# Designing a minibinder for the co-chaperone DjlA N-terminal domain-containing protein

Bacterial target: MSNRIDRATWLELMKFVCTFAWADLSVHPAERSFVSRLLSRLDFDAEEEAQVREWLRTPPPPESVDPTRIPRAHRQLFLAAIDGVISADGQISPEERESLALLKELMDA

Starting binder: SEELEEVLELLEKEENPKRRRIMKKLVKLAAKTKSLKVIFIGLVAAFLFLPKENAEKFYKFFRKLYKRKRQ

Predicted complex (target, then binder):
Amino acid sequence: MSNRIDRATWLELMKFVCTFAWADLSVHPAERSFVSRLLSRLDFDAEEEAQVREWLRTPPPPESVDPTRIPRAHRQLFLAAIDGVISADGQISPEERESLALLKELMDA
Amino acid sequence: SEELEEVLELLEKEENPKRRRIMKKLVKLAAKTKSLKVIFIGLVAAFLFLPKENAEKFYKFFRKLYKRKRQ
Repeated sequence: MSNRIDRATWLELMKFVCTFAWADLSVHPAERSFVSRLLSRLDFDAEEEAQVREWLRTPPPPESVDPTRIPRAHRQLFLAAIDGVISADGQISPEERESLALLKELMDA
Repeated sequence: SEELEEVLELLEKEENPKRRRIMKKLVKLAAKTKSLKVIFIGLVAAFLFLPKENAEKFYKFFRKLYKRKRQ
């Protein structure tokens, strides 16, 4: 899986995932566990792993997040990661469910 | 909100009718929501699915909403 996506792209994806988990100003234990499971499946070096774990403790600056760094060929993986964070604890608001459904619909458009 | 009207006007120029409809819904939902995750999803959708020349205006719109809610 990682040999089709370089580590710099994976690091940007993890930055987005952590920023998304922090969107309500806290990271739920289930979201934390989901990110940790993703991290364990990636072939990051020690500095990259440390960076992601730091983002789980202190959110990335919102202005540093740039989705244009994710190649369009990997949009499905990006969607799966966002869906995984939203669904991690099973507690999703109706508005969050609607927005995620709309984003999924855009992927098929 | 002048920013909301500006981005909705830009969406009228989007040729793909399904993309136009969905993006209008996301923009309107983000403008009224209290959920930062909804606003962030809107930001992501704009960057991934709209032409690059238009995405900057949408980015500024969503970022302004995001900053207002994240105090």

Nothing here is measured: every structure and every effect on binding is a computed prediction.

## Design 1

In the starting binder, our working design, Lys18 touches target Glu105 and Ala109, and Arg19 touches Leu106. Binder Lys37 lies against target Phe20, Ala23 and Glu96 and pairs with Glu31, while binder Phe49 meets Arg75, Leu106 and Met107. Is p.Lys18His + p.Arg19Val + p.Lys37Arg + p.Phe49Lys a predicted gain or loss for binding?

Result: Seemingly neither, so the working design stays. Arg37 adds backbone hydrogen bonds and a salt bridge to target Asp24. However, His18 only grazes the target and Lys49 puts positive charge near target Arg75, so the effects may cancel.

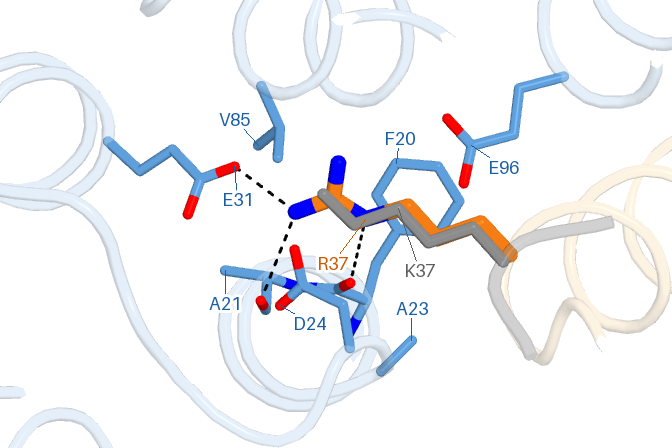
p.Lys37Arg near target Phe20, Asp24 and Glu31, with the old side chain gray, the new one orange and target residues blue. Here and below, any dashes link polar atoms that lie close in one sampled model; only those that persist from model to model count as bonds in the text.

## Design 2

Binder Arg19 touches target Leu106, and Leu29 meets Glu95, Glu98 and Ser99. Binder Phe40 rests on target Phe16, Thr19 and Phe20, while Arg63 brushes Glu63. Does p.Arg19Lys + p.Leu29Ile + p.Phe40Met + p.Arg63Leu raise, lower or preserve predicted binding?

Result: Preserves it, and nothing is carried forward. Lys19 and Met40 keep the same partners, Ile29 loses Ser99, and Leu63 settles against target Pro62 and Glu63. The packing probably remains much alike.

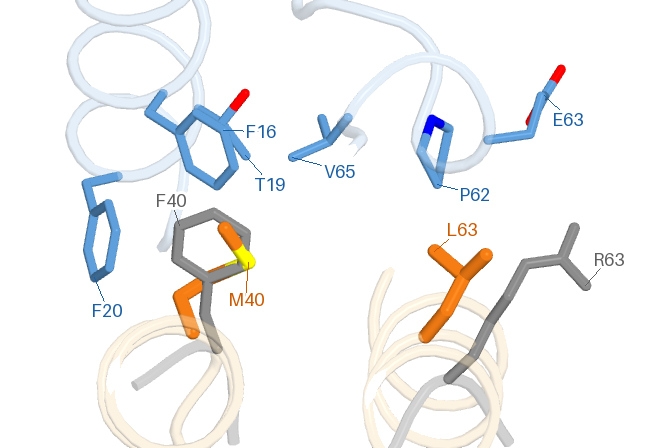
p.Phe40Met and p.Arg63Leu with target Phe16, Thr19, Phe20, Pro62 and Glu63.

## Design 3

Binder Phe40, in helix 3, lies on target Phe16, Thr19 and Phe20; Lys67, in helix 4, has no lasting partner. If built, would p.Phe40Leu + p.Lys67Ser be expected to outbind the working design?

Result: Most likely, yes, and it becomes the working design. Leu40 keeps Thr19 and Phe20, and neighboring Ile41 gains target Ile86 and Leu100. A smaller hydrophobic side chain may seat the helix better, although Ser67, still away from the target, could also contribute.

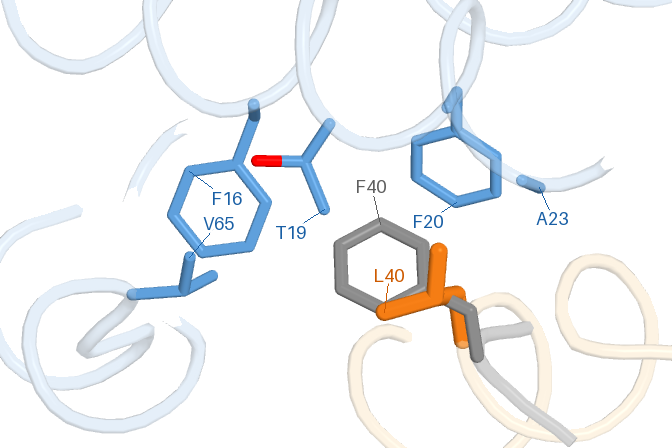
p.Phe40Leu beside target Phe16, Thr19 and Phe20.

## Design 4

Binder Leu29 touches target Glu98, and Phe47 lies on Pro67 and Thr68, with a backbone hydrogen bond to Arg72. Binder Arg63 bonds to the backbone of target Pro62 and Val65, and Arg70 to that of Pro60 while touching Pro59 and Pro62. Is p.Leu29Ile + p.Phe47Arg + p.Arg63Met + p.Arg70Ala likely to strengthen modelled binding?

Result: Yes, likely, and all these changes are kept. Ile29 adds target Glu95, Arg47 rests on Pro67, Met63 rests on Pro62, and Ala70 grazes Leu25. Arg47 may suit the nearby acidic Asp66, but hydrogen bonds are lost, and no single change can take the credit.

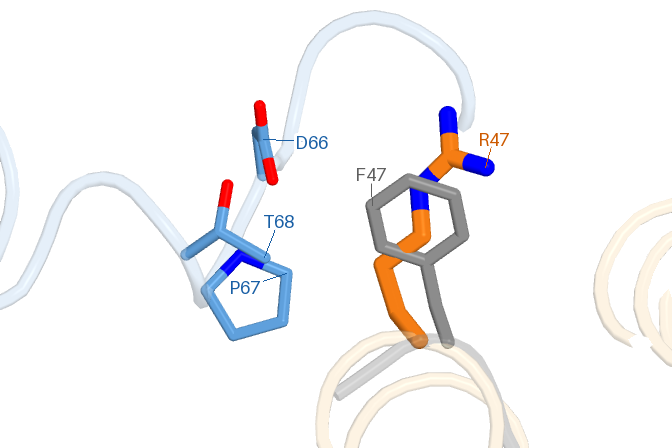
p.Phe47Arg near target Asp66, Pro67 and Thr68, with the old binder overlaid on the new pose.

## Design 5

Binder Arg19, in helix 2, now only brushes target Leu106. Would you expect p.Arg19Asp to be a gain or a loss for binding?

Result: A predicted wash, and Arg19 stays. Asp19 is just as peripheral, which probably explains why reversing the charge matters so little.

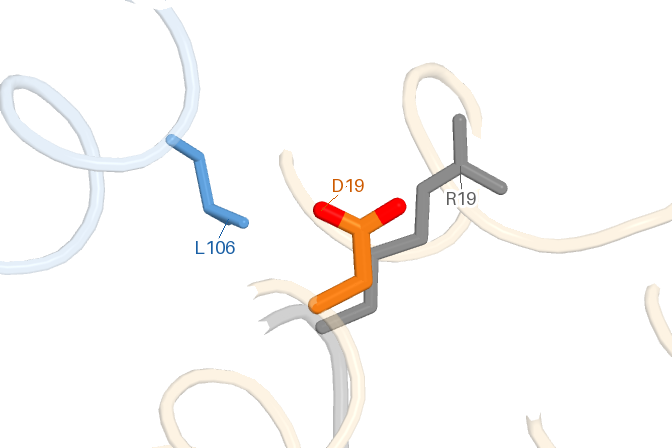
p.Arg19Asp beside target Leu106.

## Design 6

Binder Ile22 lies against target Leu102, Glu105 and Leu106, and the binder's loop residue Ser35 hydrogen-bonds to Glu96. Does p.Ile22His + p.Ser35Arg raise, lower or preserve modelled binding?

Result: Preserves it, and neither is kept. His22 retains the packing and adds a hydrogen bond to Glu105, while Arg35 leaves Glu96 for target Ser93. One polar contact may simply replace another.

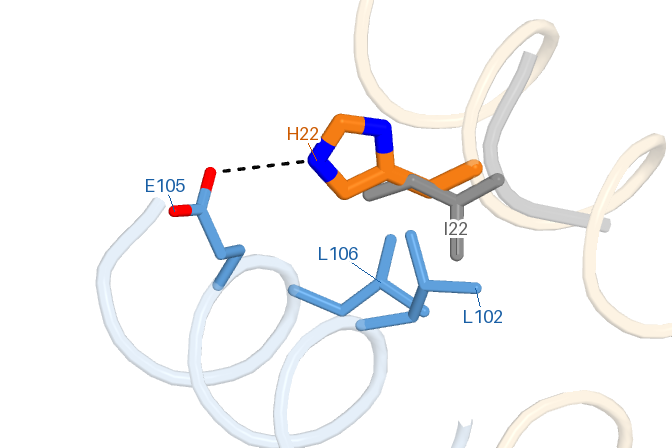
p.Ile22His among target Leu102, Glu105 and Leu106.

## Design 7

Binder Val44, midway along helix 3, touches target Pro67, Phe78 and Leu103. Would p.Val44Ile be predicted to beat the working design at binding?

Result: Most likely, yes, so Ile44 joins the working design. It keeps those partners and also reaches target Phe16 and Phe20. As this is the only change, its extra carbon probably helps by filling the hydrophobic pocket more fully.

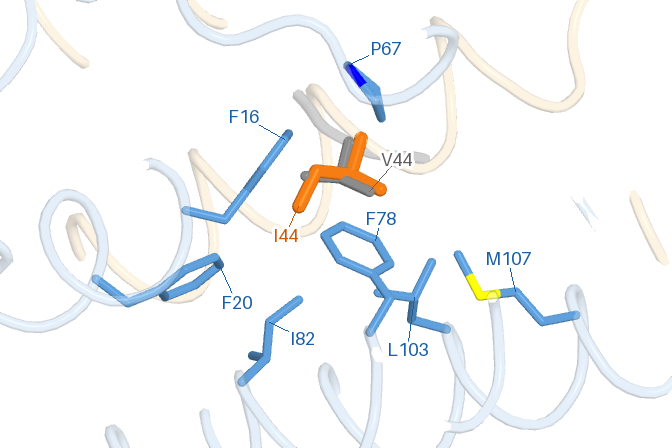
p.Val44Ile among target Phe16, Phe20, Pro67, Phe78 and Leu103.

## Design 8

Binder Ile22 meets target Leu102, Glu105 and Leu106, while Met23 skims Leu106 and Lys69 skims Leu25. Binder Lys37 touches target Ala23, Ile86 and Glu96 and pairs with Asp24. Is p.Ile22Met + p.Met23Val + p.Lys37His + p.Lys69Trp likely to strengthen predicted binding?

Result: No, it probably weakens it greatly, and the set is dropped. Met22 and Val23 pack on the target, but Trp69 finds no partner. The mostly uncharged His37 hydrogen-bonds to Phe20's backbone and Glu96 yet loses the Asp24 salt bridge, and binder Lys18 and Arg21 lose their bonds to target Glu105. These losses plausibly matter, though the cause is not isolated.

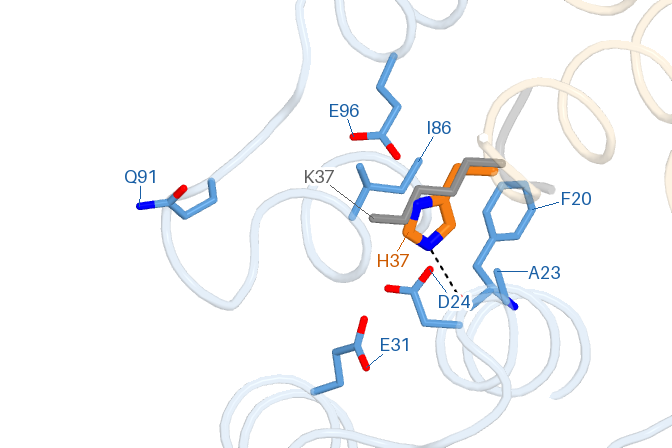
p.Lys37His near target Phe20, Asp24 and Glu96.

## Design 9

Neither binder Glu2, in helix 1, nor Ile39, in helix 3, stays in contact with the target. Is p.Glu2Lys + p.Ile39Val a computed gain or loss for binding?

Result: Seemingly neither, and the working design stands. Both replacements also miss the target, which likely accounts for the tie.

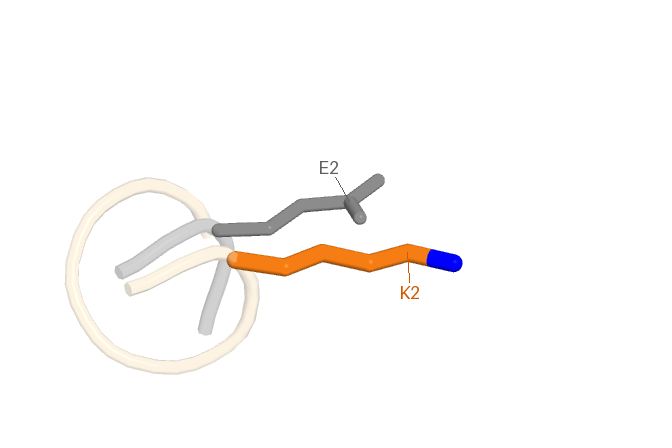
p.Glu2Lys, with no target residue near enough to draw.

## Design 10

Binder Glu6, in helix 1, has no regular target partner. Does p.Glu6Arg raise, lower or preserve expected binding?

Result: Preserves it, and Glu6 stays. Arg6 finds no partner either, so the charge here seems unimportant.

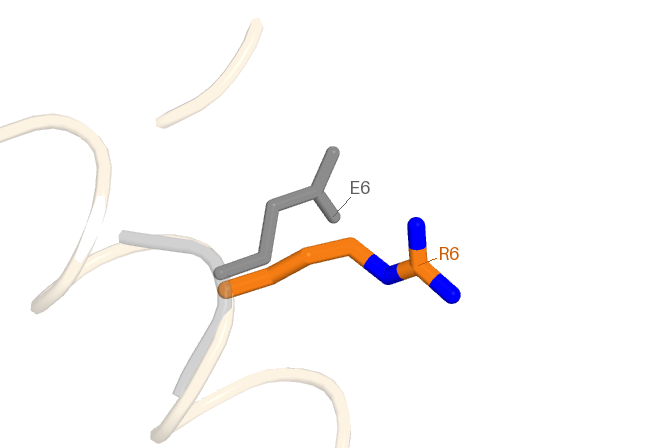
p.Glu6Arg, with no target residue in range.

## Design 11

Binder Leu40 touches target Thr19 and Phe20, and Ile44 sits among Phe16, Phe20, Pro67, Phe78 and Leu103. Binder Pro51, in a loop, and Phe58, in helix 4, lack steady target partners. If built, would p.Leu40Met + p.Ile44Val + p.Pro51Ser + p.Phe58Leu be expected to outbind the working design?

Result: Probably not; it falls short and is set aside. Met40 and Val44 keep the same partners, and Ser51 and Leu58 gain none, so contacts alone do not explain the drop. Reversing design 7 may loosen the fit, and the other changes might disturb the binder's fold.

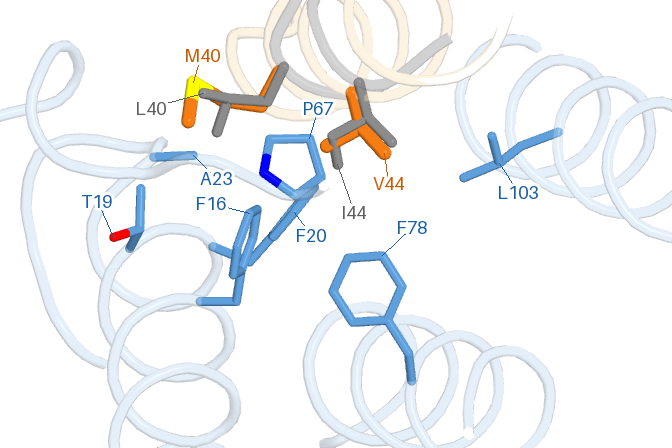
p.Ile44Val and p.Leu40Met with target Phe16, Thr19, Phe20, Phe78 and Leu103.

## Design 12

Binder Leu4, in helix 1, makes no lasting target contact. Is p.Leu4Ala likely to strengthen computed binding?

Result: No, it is probably neutral, and Leu4 stays. Ala4 likewise lies off the interface, where the lost bulk appears tolerable.

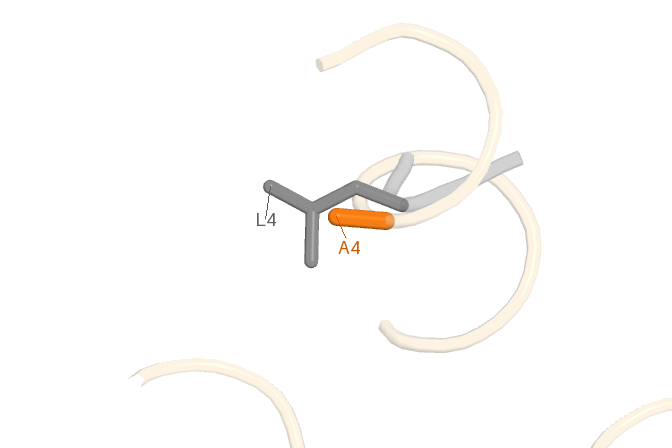
p.Leu4Ala, with no target residue close enough to show.

## Design 13

In helix 3, binder Ala45 grazes target Leu103 and Leu106, and Phe49 rests on Leu106 and Met107. Is p.Ala45Tyr + p.Phe49Ile a predicted gain or loss for binding?

Result: Seemingly a loss, so neither is kept. Tyr45 packs against both leucines, Ile49 hardly reaches its partners, and binder Lys37 trades its salt bridge with target Asp24 for one with Glu96. The bulky tyrosine may crowd the interface. Losing Phe49 need not be the cause, since design 1 tolerates lysine there.

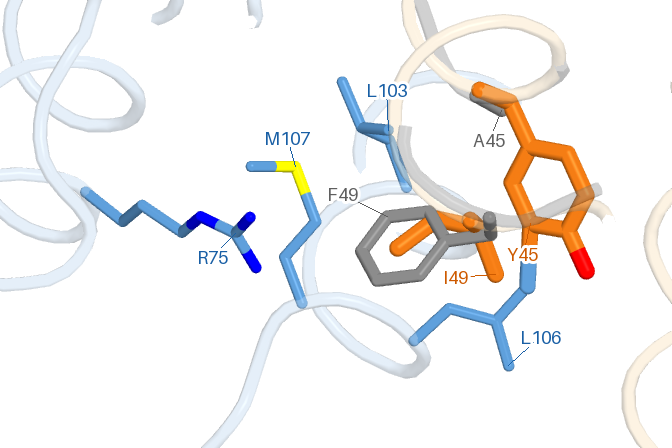
p.Phe49Ile and p.Ala45Tyr beside target Arg75, Leu103, Leu106 and Met107.

## Design 14

Binder Lys34, in the loop before helix 3, has no consistent target contact. Does p.Lys34Gly raise, lower or preserve predicted binding?

Result: Preserves it, and Lys34 stays. Gly34 also touches nothing on the target, and the loop apparently accepts the added flexibility.

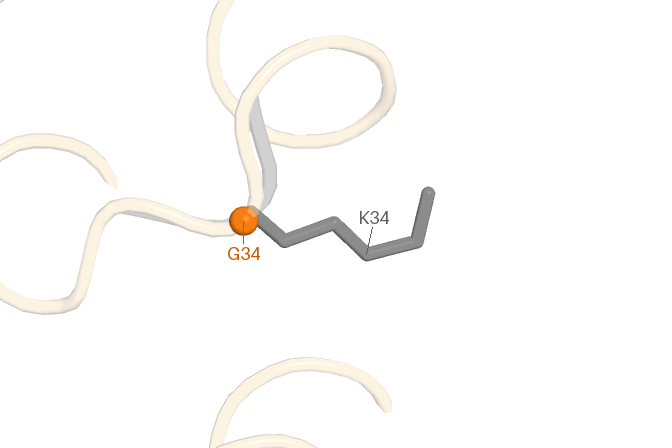
p.Lys34Gly, with no target residue nearby to draw.

## Design 15

Binder Ile22 lies on target Leu102, Glu105 and Leu106, and Phe49 on Leu106 and Met107. Would p.Ile22Asp + p.Phe49Leu be expected to beat the working design at binding?

Result: Probably not; it falls short and is dropped. Asp22 brings negative charge close to Glu105 and against the leucines, while Leu49 loses Met107. Because histidine is tolerated at position 22, repulsion is a likelier culprit than polarity itself, though Leu49 may share the blame.

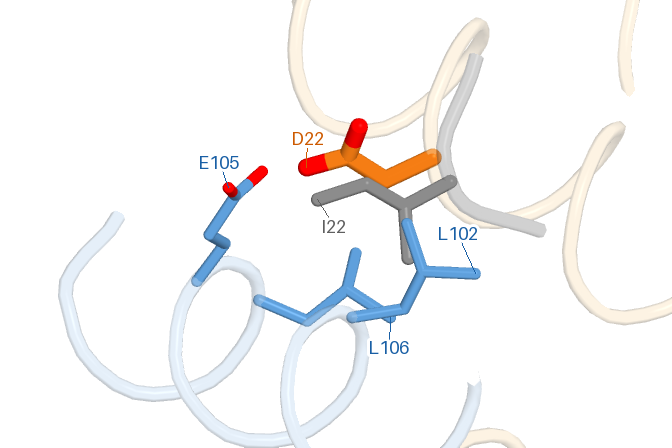
p.Ile22Asp beside target Leu102, Glu105 and Leu106.

## Design 16

Binder Arg21 forms a salt bridge with target Glu105, and Ile29 touches Glu95 and Glu98. Binder Val38 meets target Glu96 and Ser99, and Leu40 meets Thr19 and Phe20. Is p.Arg21Tyr + p.Ile29Ala + p.Val38Arg + p.Leu40Ser likely to strengthen modelled binding?

Result: No, it probably weakens it greatly, and the working design stands. Arg38 gains a salt bridge to Glu98 and hydrogen bonds to Ser99 and Glu95's backbone. Yet Tyr21 loses the target, Ala29 merely skims Ser99, and Ser40 keeps only Phe20. The lost packing and charge pairing probably outweigh the new bonds.

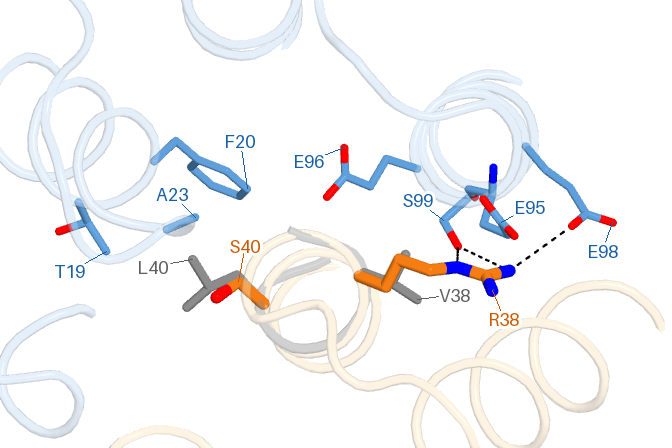
p.Val38Arg and p.Leu40Ser with target Thr19, Phe20, Glu95, Glu98 and Ser99.

## The overall best design

Design 7 is the best, with a confidently modelled interface and predicted binding far better than the start. It carries p.Leu29Ile + p.Phe40Leu + p.Val44Ile + p.Phe47Arg + p.Arg63Met + p.Lys67Ser + p.Arg70Ala.

Final binder: SEELEEVLELLEKEENPKRRRIMKKLVKIAAKTKSLKVILIGLIAARLFLPKENAEKFYKFFMKLYSRKAQ

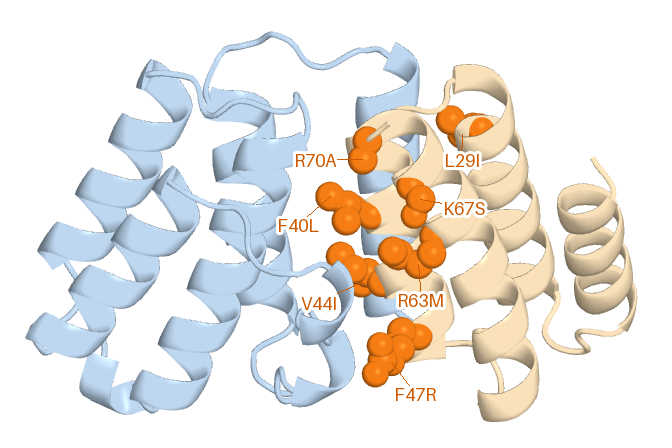
The whole final complex, with the target pale blue, the binder pale orange and side chains that differ from the start as orange spheres.

## What this target wants

The predictions favor aliphatic side chains on binder helix 3, at Leu40, Ile41 and Ile44, against the hydrophobic surface of target Phe16, Phe20, Phe78 and Leu103. Ile44 has the clearest support. Binder Ile22, Leu26 and Phe49 extend the packing over target Leu102, Leu106 and Met107, while Met63 and Tyr66 cover Pro62.

Around that core, the best model pairs positive binder residues with target acids: Arg21 with Glu105, Lys37 with Asp24, and Arg47 with Asp66. The tested positions in helix 1, along with 19, 34 and 39, appear tolerant.

The predictions argue against shrinking position 44 and, on evidence from combined changes only, against an acid at 22, losing the positive charge at 21 or 37, very small residues at 29 or 40, and a bulky one at 45.